Designing a nanobody against a thiamine-binding protein domain

An asparagine, able both to donate and to accept hydrogen bonds, sits on a helix of our target among greasy and charged neighbours. That target is a thiamine-binding protein domain-containing protein from Synergistota, possibly just one domain of it.

Here is the target: MRDVEEMTTCQISFLPIESKNYKDDIKRVLSLIEESGLDLRTGDVSTTVKGSRELIWVLIRNIYETMDPGCRFVLDLKISNICGCG

Here is our starting nanobody, 125 residues long: QVQLVETGGGLVQAGGSLRLSCAASGRIFSSLNMAWFRQAPGTEREFVALITRKGSTNYADSVKGRFVISRDNDKNMAYLQMNSLKSEDTAIYYCGAALVTSGSGGISPRFVVYWGQGTQVTVSS

Here is the predicted structure of the unmutated complex.
Amino acid sequence: MRDVEEMTTCQISFLPIESKNYKDDIKRVLSLIEESGLDLRTGDVSTTVKGSRELIWVLIRNIYETMDPGCRFVLDLKISNICGCG
Amino acid sequence: QVQLVETGGGLVQAGGSLRLSCAASGRIFSSLNMAWFRQAPGTEREFVALITRKGSTNYADSVKGRFVISRDNDKNMAYLQMNSLKSEDTAIYYCGAALVTSGSGGISPRFVVYWGQGTQVTVSS
């Protein structure tokens, strides 16, 4: 019997700093989140993802490492173990 | 943590076939894109084939038409069927898993989050 997947919710705000093409930077991060396959809701200033804890940590690492070489940024995260079941 | 274990490597004559298997542990296999890479001595690890979590595939030009990647989400397995093998296919083959792709149908090794230990394929003439 498989363990029930521990569900985690993460609100992600990516804030490029002094970027000449900040919309492209944001679009790149949104593309990474969409490619992850996690359940997501995109808002005006943030994207919320829901899924297994392990995948959310991998996604966060991938965002940081992808953007780090070419972008100065703040990656703002709210991470919760509260289930979105209700 | 996901652990990936490759099997099926070995010695095969040129023109022959070999099937590699990648067994994954854990619950998140169906959420991962699976890929095969290979590395010959003195070279960088190169992309061979990708199968996305939704089942779409892509191949390096050097193997297109000869290799077929597949997956079985119920068994947590990825496979690489290698046909018409050539001496230049000799390498250590690695199974890799990633959450994201590089956008043009492949995966850069730097985006791979889980690697297998590798299995040797040797193609003799």

Every structure and binding effect you meet here is computed, not measured. Numbering is sequential along each chain, with no antibody scheme. Edits are always in the binder, and each design is compared with the parent sequence, the best so far. We begin with a parent that has no reliable modelled pose.

1. It seems that Ile107Thr, in CDR3, is inconsequential for predicted binding. Trading a greasy side chain for a small polar one leaves the pose uncertain, so we keep the parent.

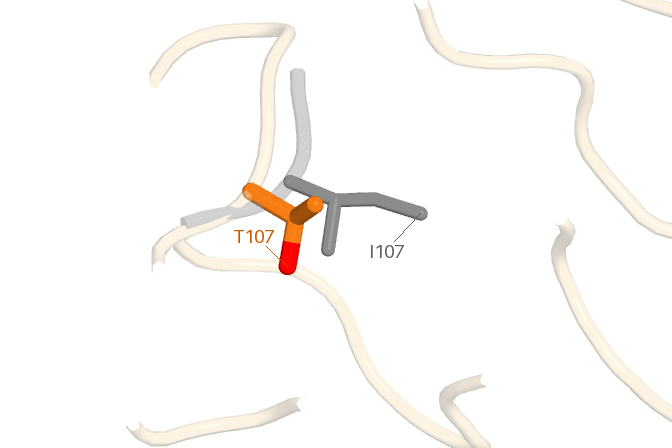
Ile107Thr, with the old side chain gray and the new one orange; target residues, blue in close-ups, are too distant to draw. Dashes in these pictures mark polar contacts in a single prediction; the discussion ignores those that don't recur across predictions.

2. All told, the Phe111Leu and Val113Ala variant is predicted to bind more strongly. A definite pose appears, with Leu111 against the target's Asn62 and Ala113 against its Val58. Smaller side chains may let CDR3 approach the helix, though we cannot divide the credit. This becomes the parent.

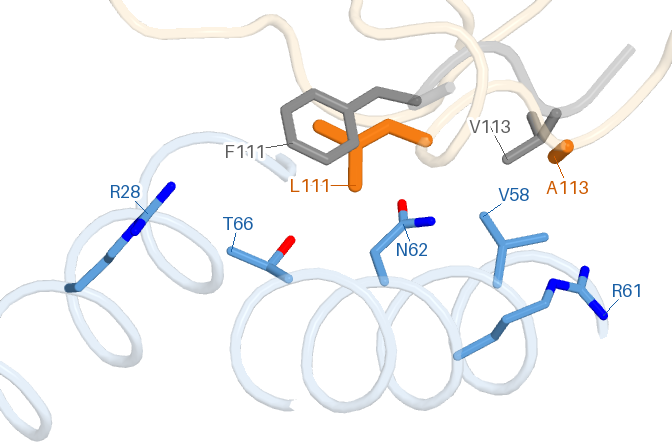
Phe111Leu and Val113Ala, with the target's Val58, Arg61 and Asn62.

3. The Ile28Gln and Leu99Arg mutant should bind far less avidly than the parent. In the parent, CDR1's Ile28 rests against the target's Glu54 and Leu55, and CDR3's Leu99 against its Ser36, Leu55, Val58 and Leu59. Polar replacements plausibly suit this greasy patch badly, and the pose is lost.

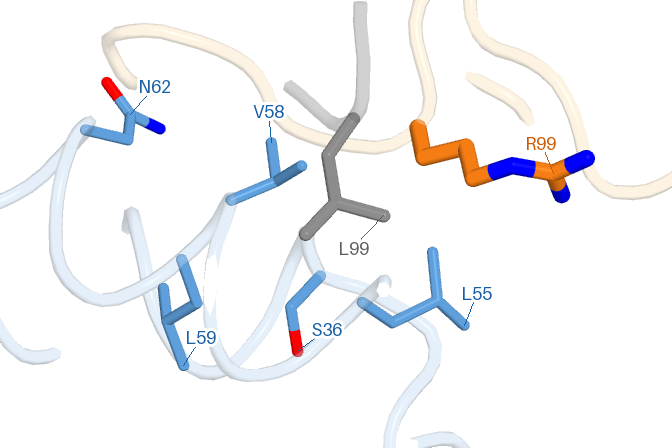
Leu99Arg, with the target's Ser36, Leu55, Val58 and Leu59.

4. Against the target, the Arg27Gly and Leu99Lys form performs far worse in prediction. Arg27 only grazes the target's Met1 and Arg2 in the parent, so I suspect the charge at 99. The complex becomes uncertain again, although glycine could also loosen CDR1.

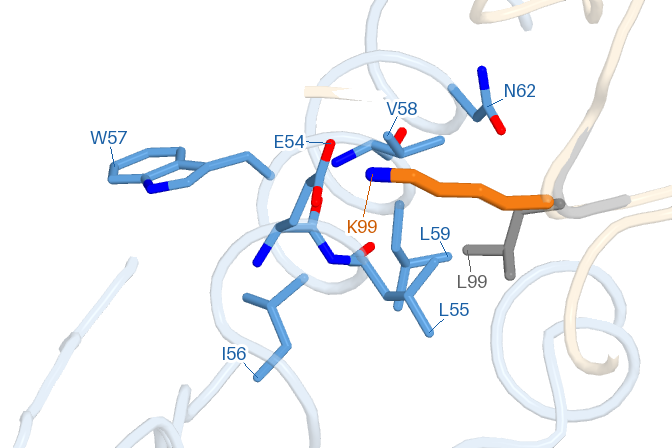
Leu99Lys laid onto the earlier pose, with the target's Leu55, Val58 and Leu59.

5. For Ser31Leu with Thr101Ile, the computed verdict is worsened binding. Leu31 makes fuller contact with the target's Leu55, but Ile101 loses both the side-chain and backbone hydrogen bonds from threonine to the target's Glu35. That loss may outweigh the added packing.

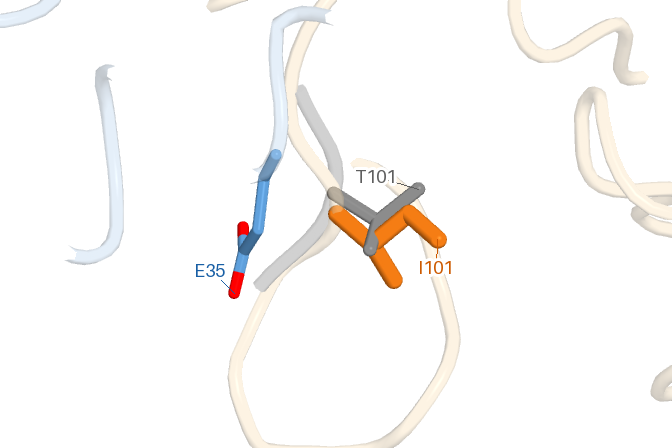
Thr101Ile, with the target's Glu35.

6. Against the parent, Val100His likely wins on binding by a wide margin. Valine in this CDR3 position lies against the target's Leu32, Glu35, Ser36 and Asn62. Histidine keeps all but Ser36, and adds hydrogen bonds to the Leu32 backbone and to Asn62. A ring that both packs and bonds apparently repays the losses elsewhere: Leu99 leaves the target's Leu55, and Thr101 its bonds to Glu35. We carry this forward.

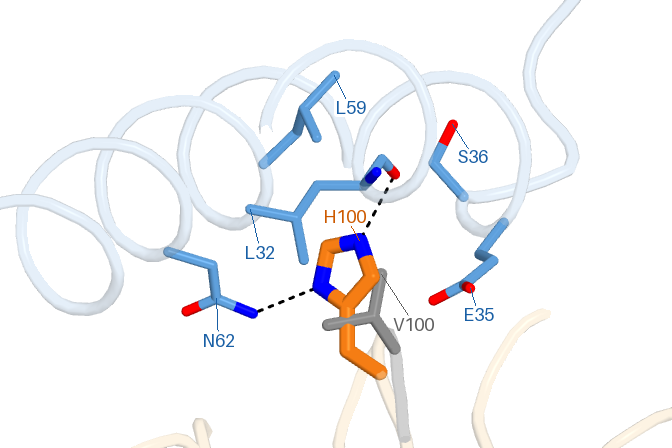
Val100His, with the target's Leu32, Glu35, Ser36 and Asn62.

7. It seems that Ser56Asp with Arg110Lys makes little difference to predicted binding. Position 56, in CDR2, has no lasting target contact either way. In CDR3, Arg110 skims the target's Glu65 and Thr66, whereas Lys110 hydrogen-bonds through its own backbone to the target's Arg61. The parent stays.

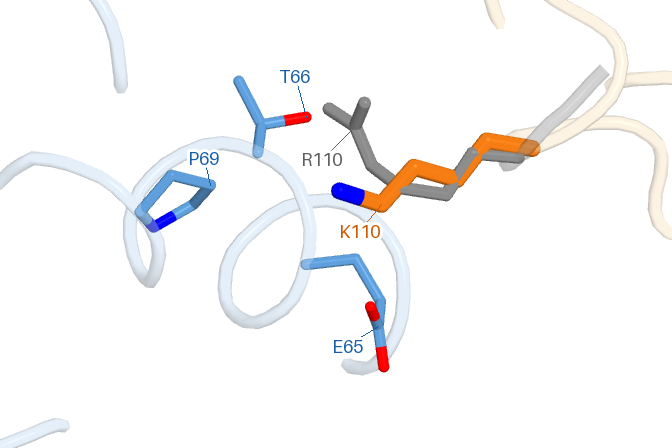
Arg110Lys, with the target's Glu65, Thr66 and Pro69.

8. All told, the Asn33His and Arg110Lys variant is expected to bind more strongly. Lys110 again bonds to the target's Arg61, while position 33, in CDR1, has no persistent contact before or after. The contacts don't explain why this pair gains where the previous one ties. Both edits enter the parent.

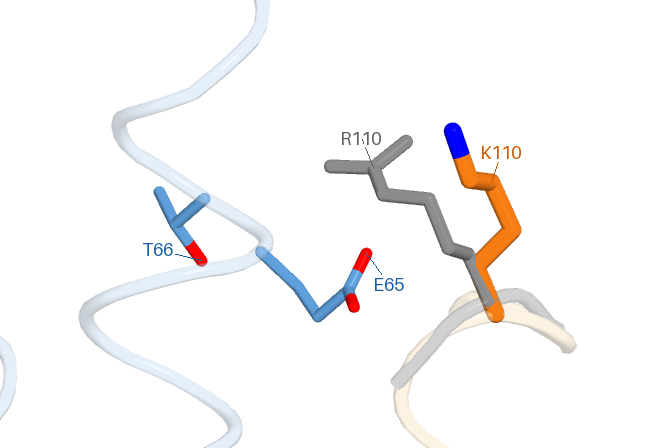
Arg110Lys, with the target's Glu65 and Thr66.

9. The Ile28Asn and Tyr114Gly mutant should bind much less avidly. It replaces the isoleucine lying against the target's Glu54 and Leu55, and strips a CDR3 ring that brushes its Glu54 and Val58. Either loss of nonpolar surface could explain why no dependable pose remains.

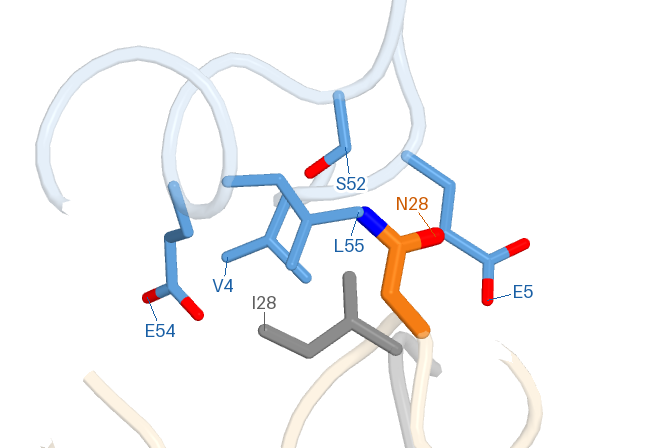
Ile28Asn laid onto the earlier pose, with the target's Glu54 and Leu55.

10. Against the target, the His100Val and Leu111Phe form is predicted to perform far worse. These reversions remove histidine's hydrogen bonding and restore bulk where leucine meets the target's Asn62. The pose dissolves, and both may contribute.

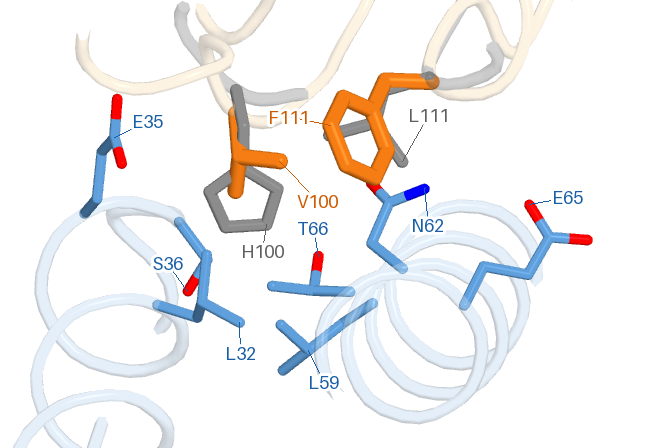
His100Val and Leu111Phe, with the target's Leu32, Glu35 and Asn62.

11. For Leu99Phe with Leu111Ile, the computed verdict is sharply worsened binding. Both stay hydrophobic, yet the binder no longer settles. Shape probably matters: a ring may crowd the target's Val58 and Leu59, and a beta-branched residue may sit poorly against its Asn62.

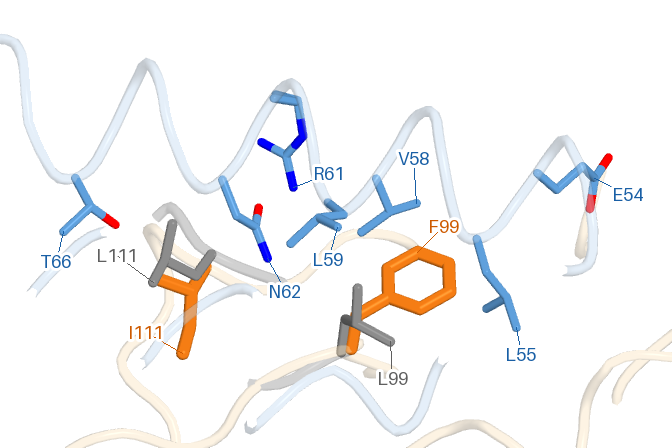
Leu99Phe and Leu111Ile laid onto the earlier pose, with the target's Val58, Leu59 and Asn62.

12. Against the parent, Arg53Gln with Tyr114Lys likely loses on binding. Arg53, in CDR2, hydrogen-bonds to the backbone of the target's Glu35 and Ser36; the shorter glutamine does not. Lys114 also drops tyrosine's light contacts, so the cost may be shared.

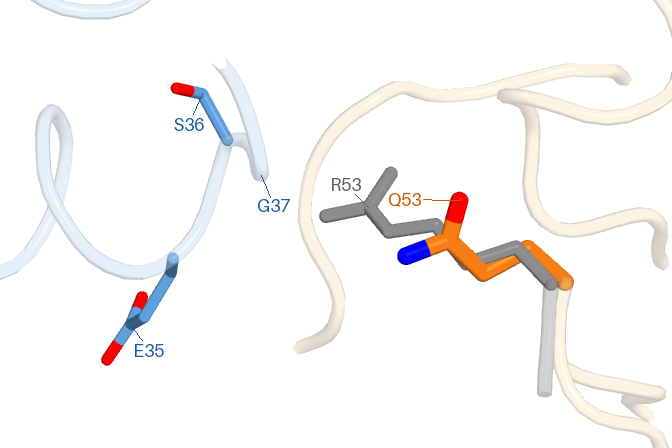
Arg53Gln, with the target's Glu35, Ser36 and Gly37.

13. It seems that Ser31Gln with His100Val is strongly unfavorable to predicted binding. Position 31 still meets the target's Leu55, and valine still fills its site; Leu99 and Tyr114 even gain packing against the target's Leu55 and Glu54, respectively. Histidine's hydrogen bonds are gone, however, and design 6 suggests that is the main cost.

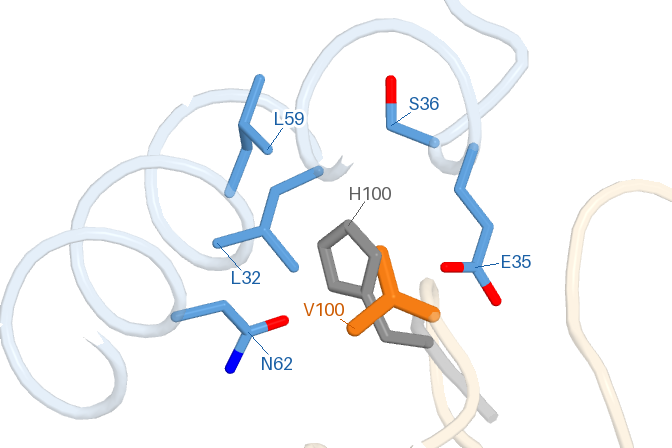
His100Val, with the target's Leu32, Glu35, Ser36 and Asn62.

14. All told, the Ala113Trp and Tyr114Phe variant is modelled as binding far more weakly. It has no trustworthy pose. Alanine sits close against the target's Val58, where tryptophan probably lacks room, though we cannot exclude a role for tyrosine's lost hydroxyl.

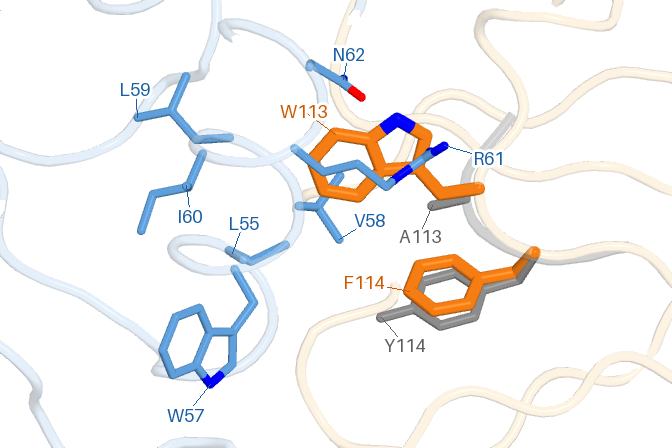
Ala113Trp and Tyr114Phe laid onto the earlier pose, with the target's Leu55, Val58 and Arg61.

15. The Ile28Val and Leu32Ile mutant should bind far less avidly. These conservative CDR1 edits shorten the side chain against the target's Glu54 and Leu55, and reshape the binder's Leu32, which only skims that same Leu55. Those contacts hardly explain losing the whole pose; loop shape may be involved.

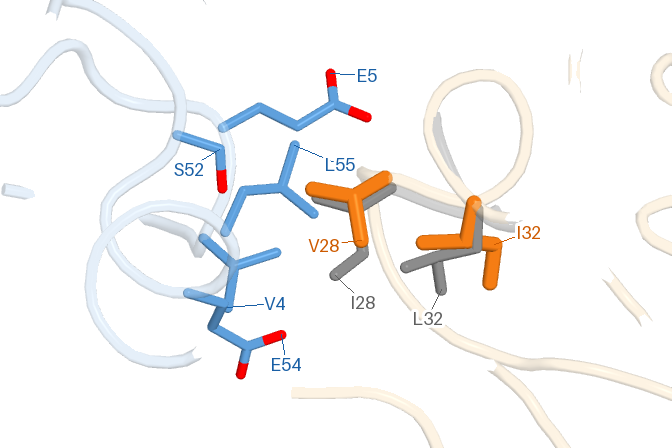
Ile28Val and Leu32Ile laid onto the earlier pose, with the target's Glu54 and Leu55.

16. Against the target, the Arg53Ala form performs worse in prediction. Here we isolate the arginine: alanine loses its bonds to the backbone of the target's Glu35 and Ser36. As with glutamine, the likely lesson is that this helix end rewards a long, positive hydrogen-bond donor.

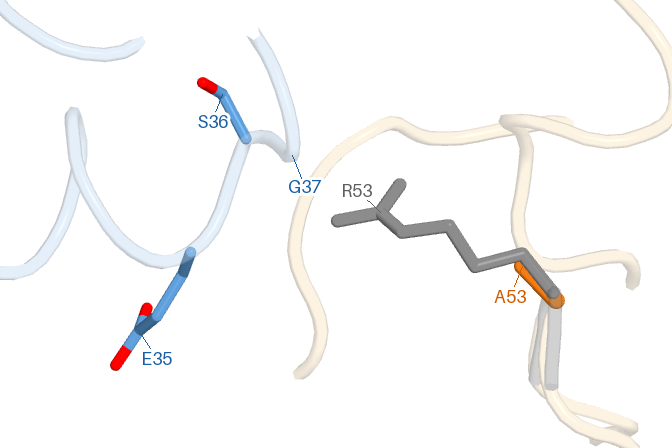
Arg53Ala, with the target's Glu35, Ser36 and Gly37.

17. For Arg27Lys with Leu111Thr, the computed verdict is much worsened binding. In the current parent, Arg27 forms a salt bridge with the target's Asp3 and lies against its Glu5. Lysine keeps the charge but changes the geometry, while threonine offers the target's Asn62 less surface. Either could account for the vanished pose.

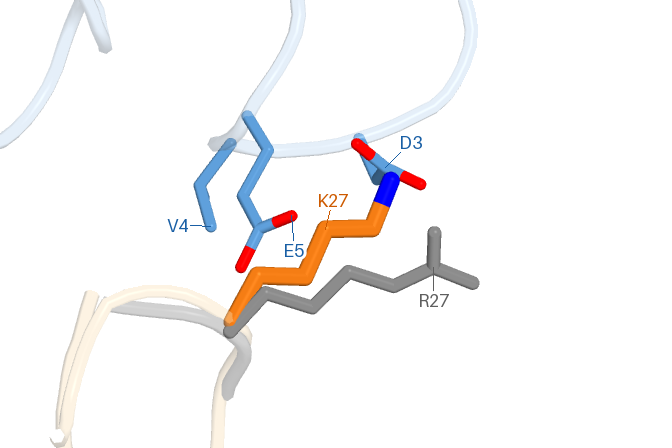
Arg27Lys laid onto the earlier pose, with the target's Asp3, Val4 and Glu5.

18. Against the parent, Leu111Tyr likely loses heavily on binding. This edit alone is enough to leave the complex undefined. With phenylalanine, isoleucine and threonine also appearing in unsettled designs, I infer that the space beside the target's Asn62 suits leucine's particular size and shape.

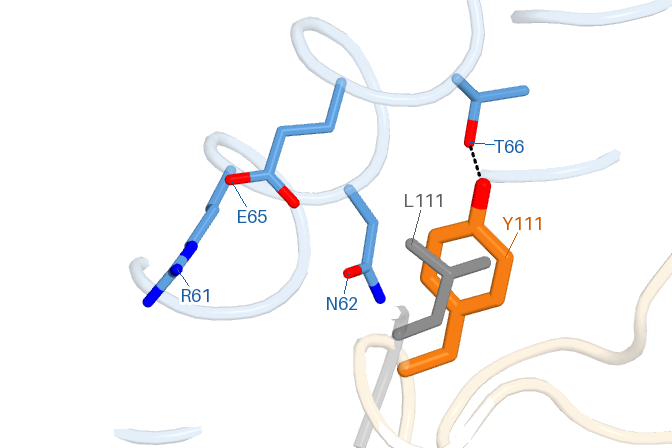
Leu111Tyr, with the target's Arg61, Asn62, Glu65 and Thr66.

19. It seems that Lys110Asp is highly unfavorable to predicted binding. The pose is lost, although lysine's bond to the target's Arg61 uses backbone that aspartate also has. Since arginine and lysine are both tolerated, repulsion from the target's nearby Glu65, or a distorted loop, may be responsible.

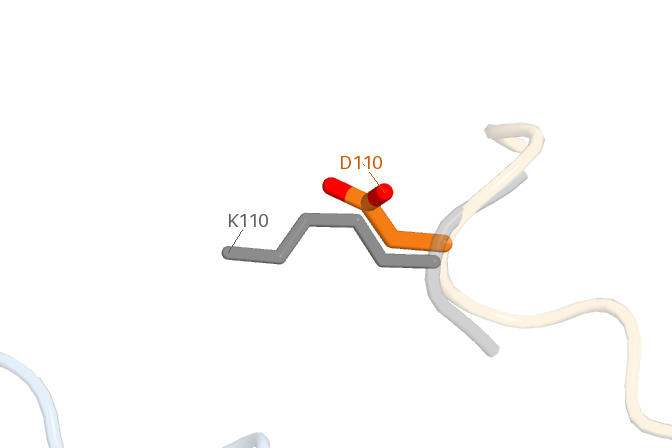
Lys110Asp laid onto the earlier pose, with no target residue near enough to draw.

Our best, then, is design 8, carrying Asn33His, Val100His, Arg110Lys, Phe111Leu and Val113Ala. It has a confident modelled interface and far better predicted binding than the start.

Here is its sequence: QVQLVETGGGLVQAGGSLRLSCAASGRIFSSLHMAWFRQAPGTEREFVALITRKGSTNYADSVKGRFVISRDNDKNMAYLQMNSLKSEDTAIYYCGAALHTSGSGGISPKLVAYWGQGTQVTVSS

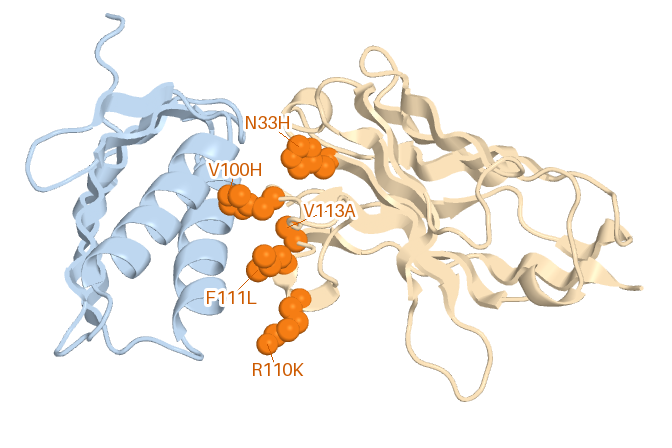
The final complex, with the target pale blue, the binder pale orange and the changed side chains as orange spheres.

So what does this target want? The predictions favor a binder whose CDR3 fits closely against the helices. They favor histidine at 100, hydrogen-bonding to the target's Asn62 and Leu32 backbone, with leucine at 111 beside that asparagine. Over the greasy patch of the target's Leu55, Val58 and Leu59, they favor leucine at 99, a small residue at 113 and isoleucine at 28, though this evidence comes from paired edits. Around the edge, they favor arginine at 53 and a positive residue at 110, and the best design keeps Arg27 by the target's Asp3. They argue against charge at 99, large rings at 99, 111 or 113, aspartate at 110, and giving up hydrogen bonds at 100 for packing alone.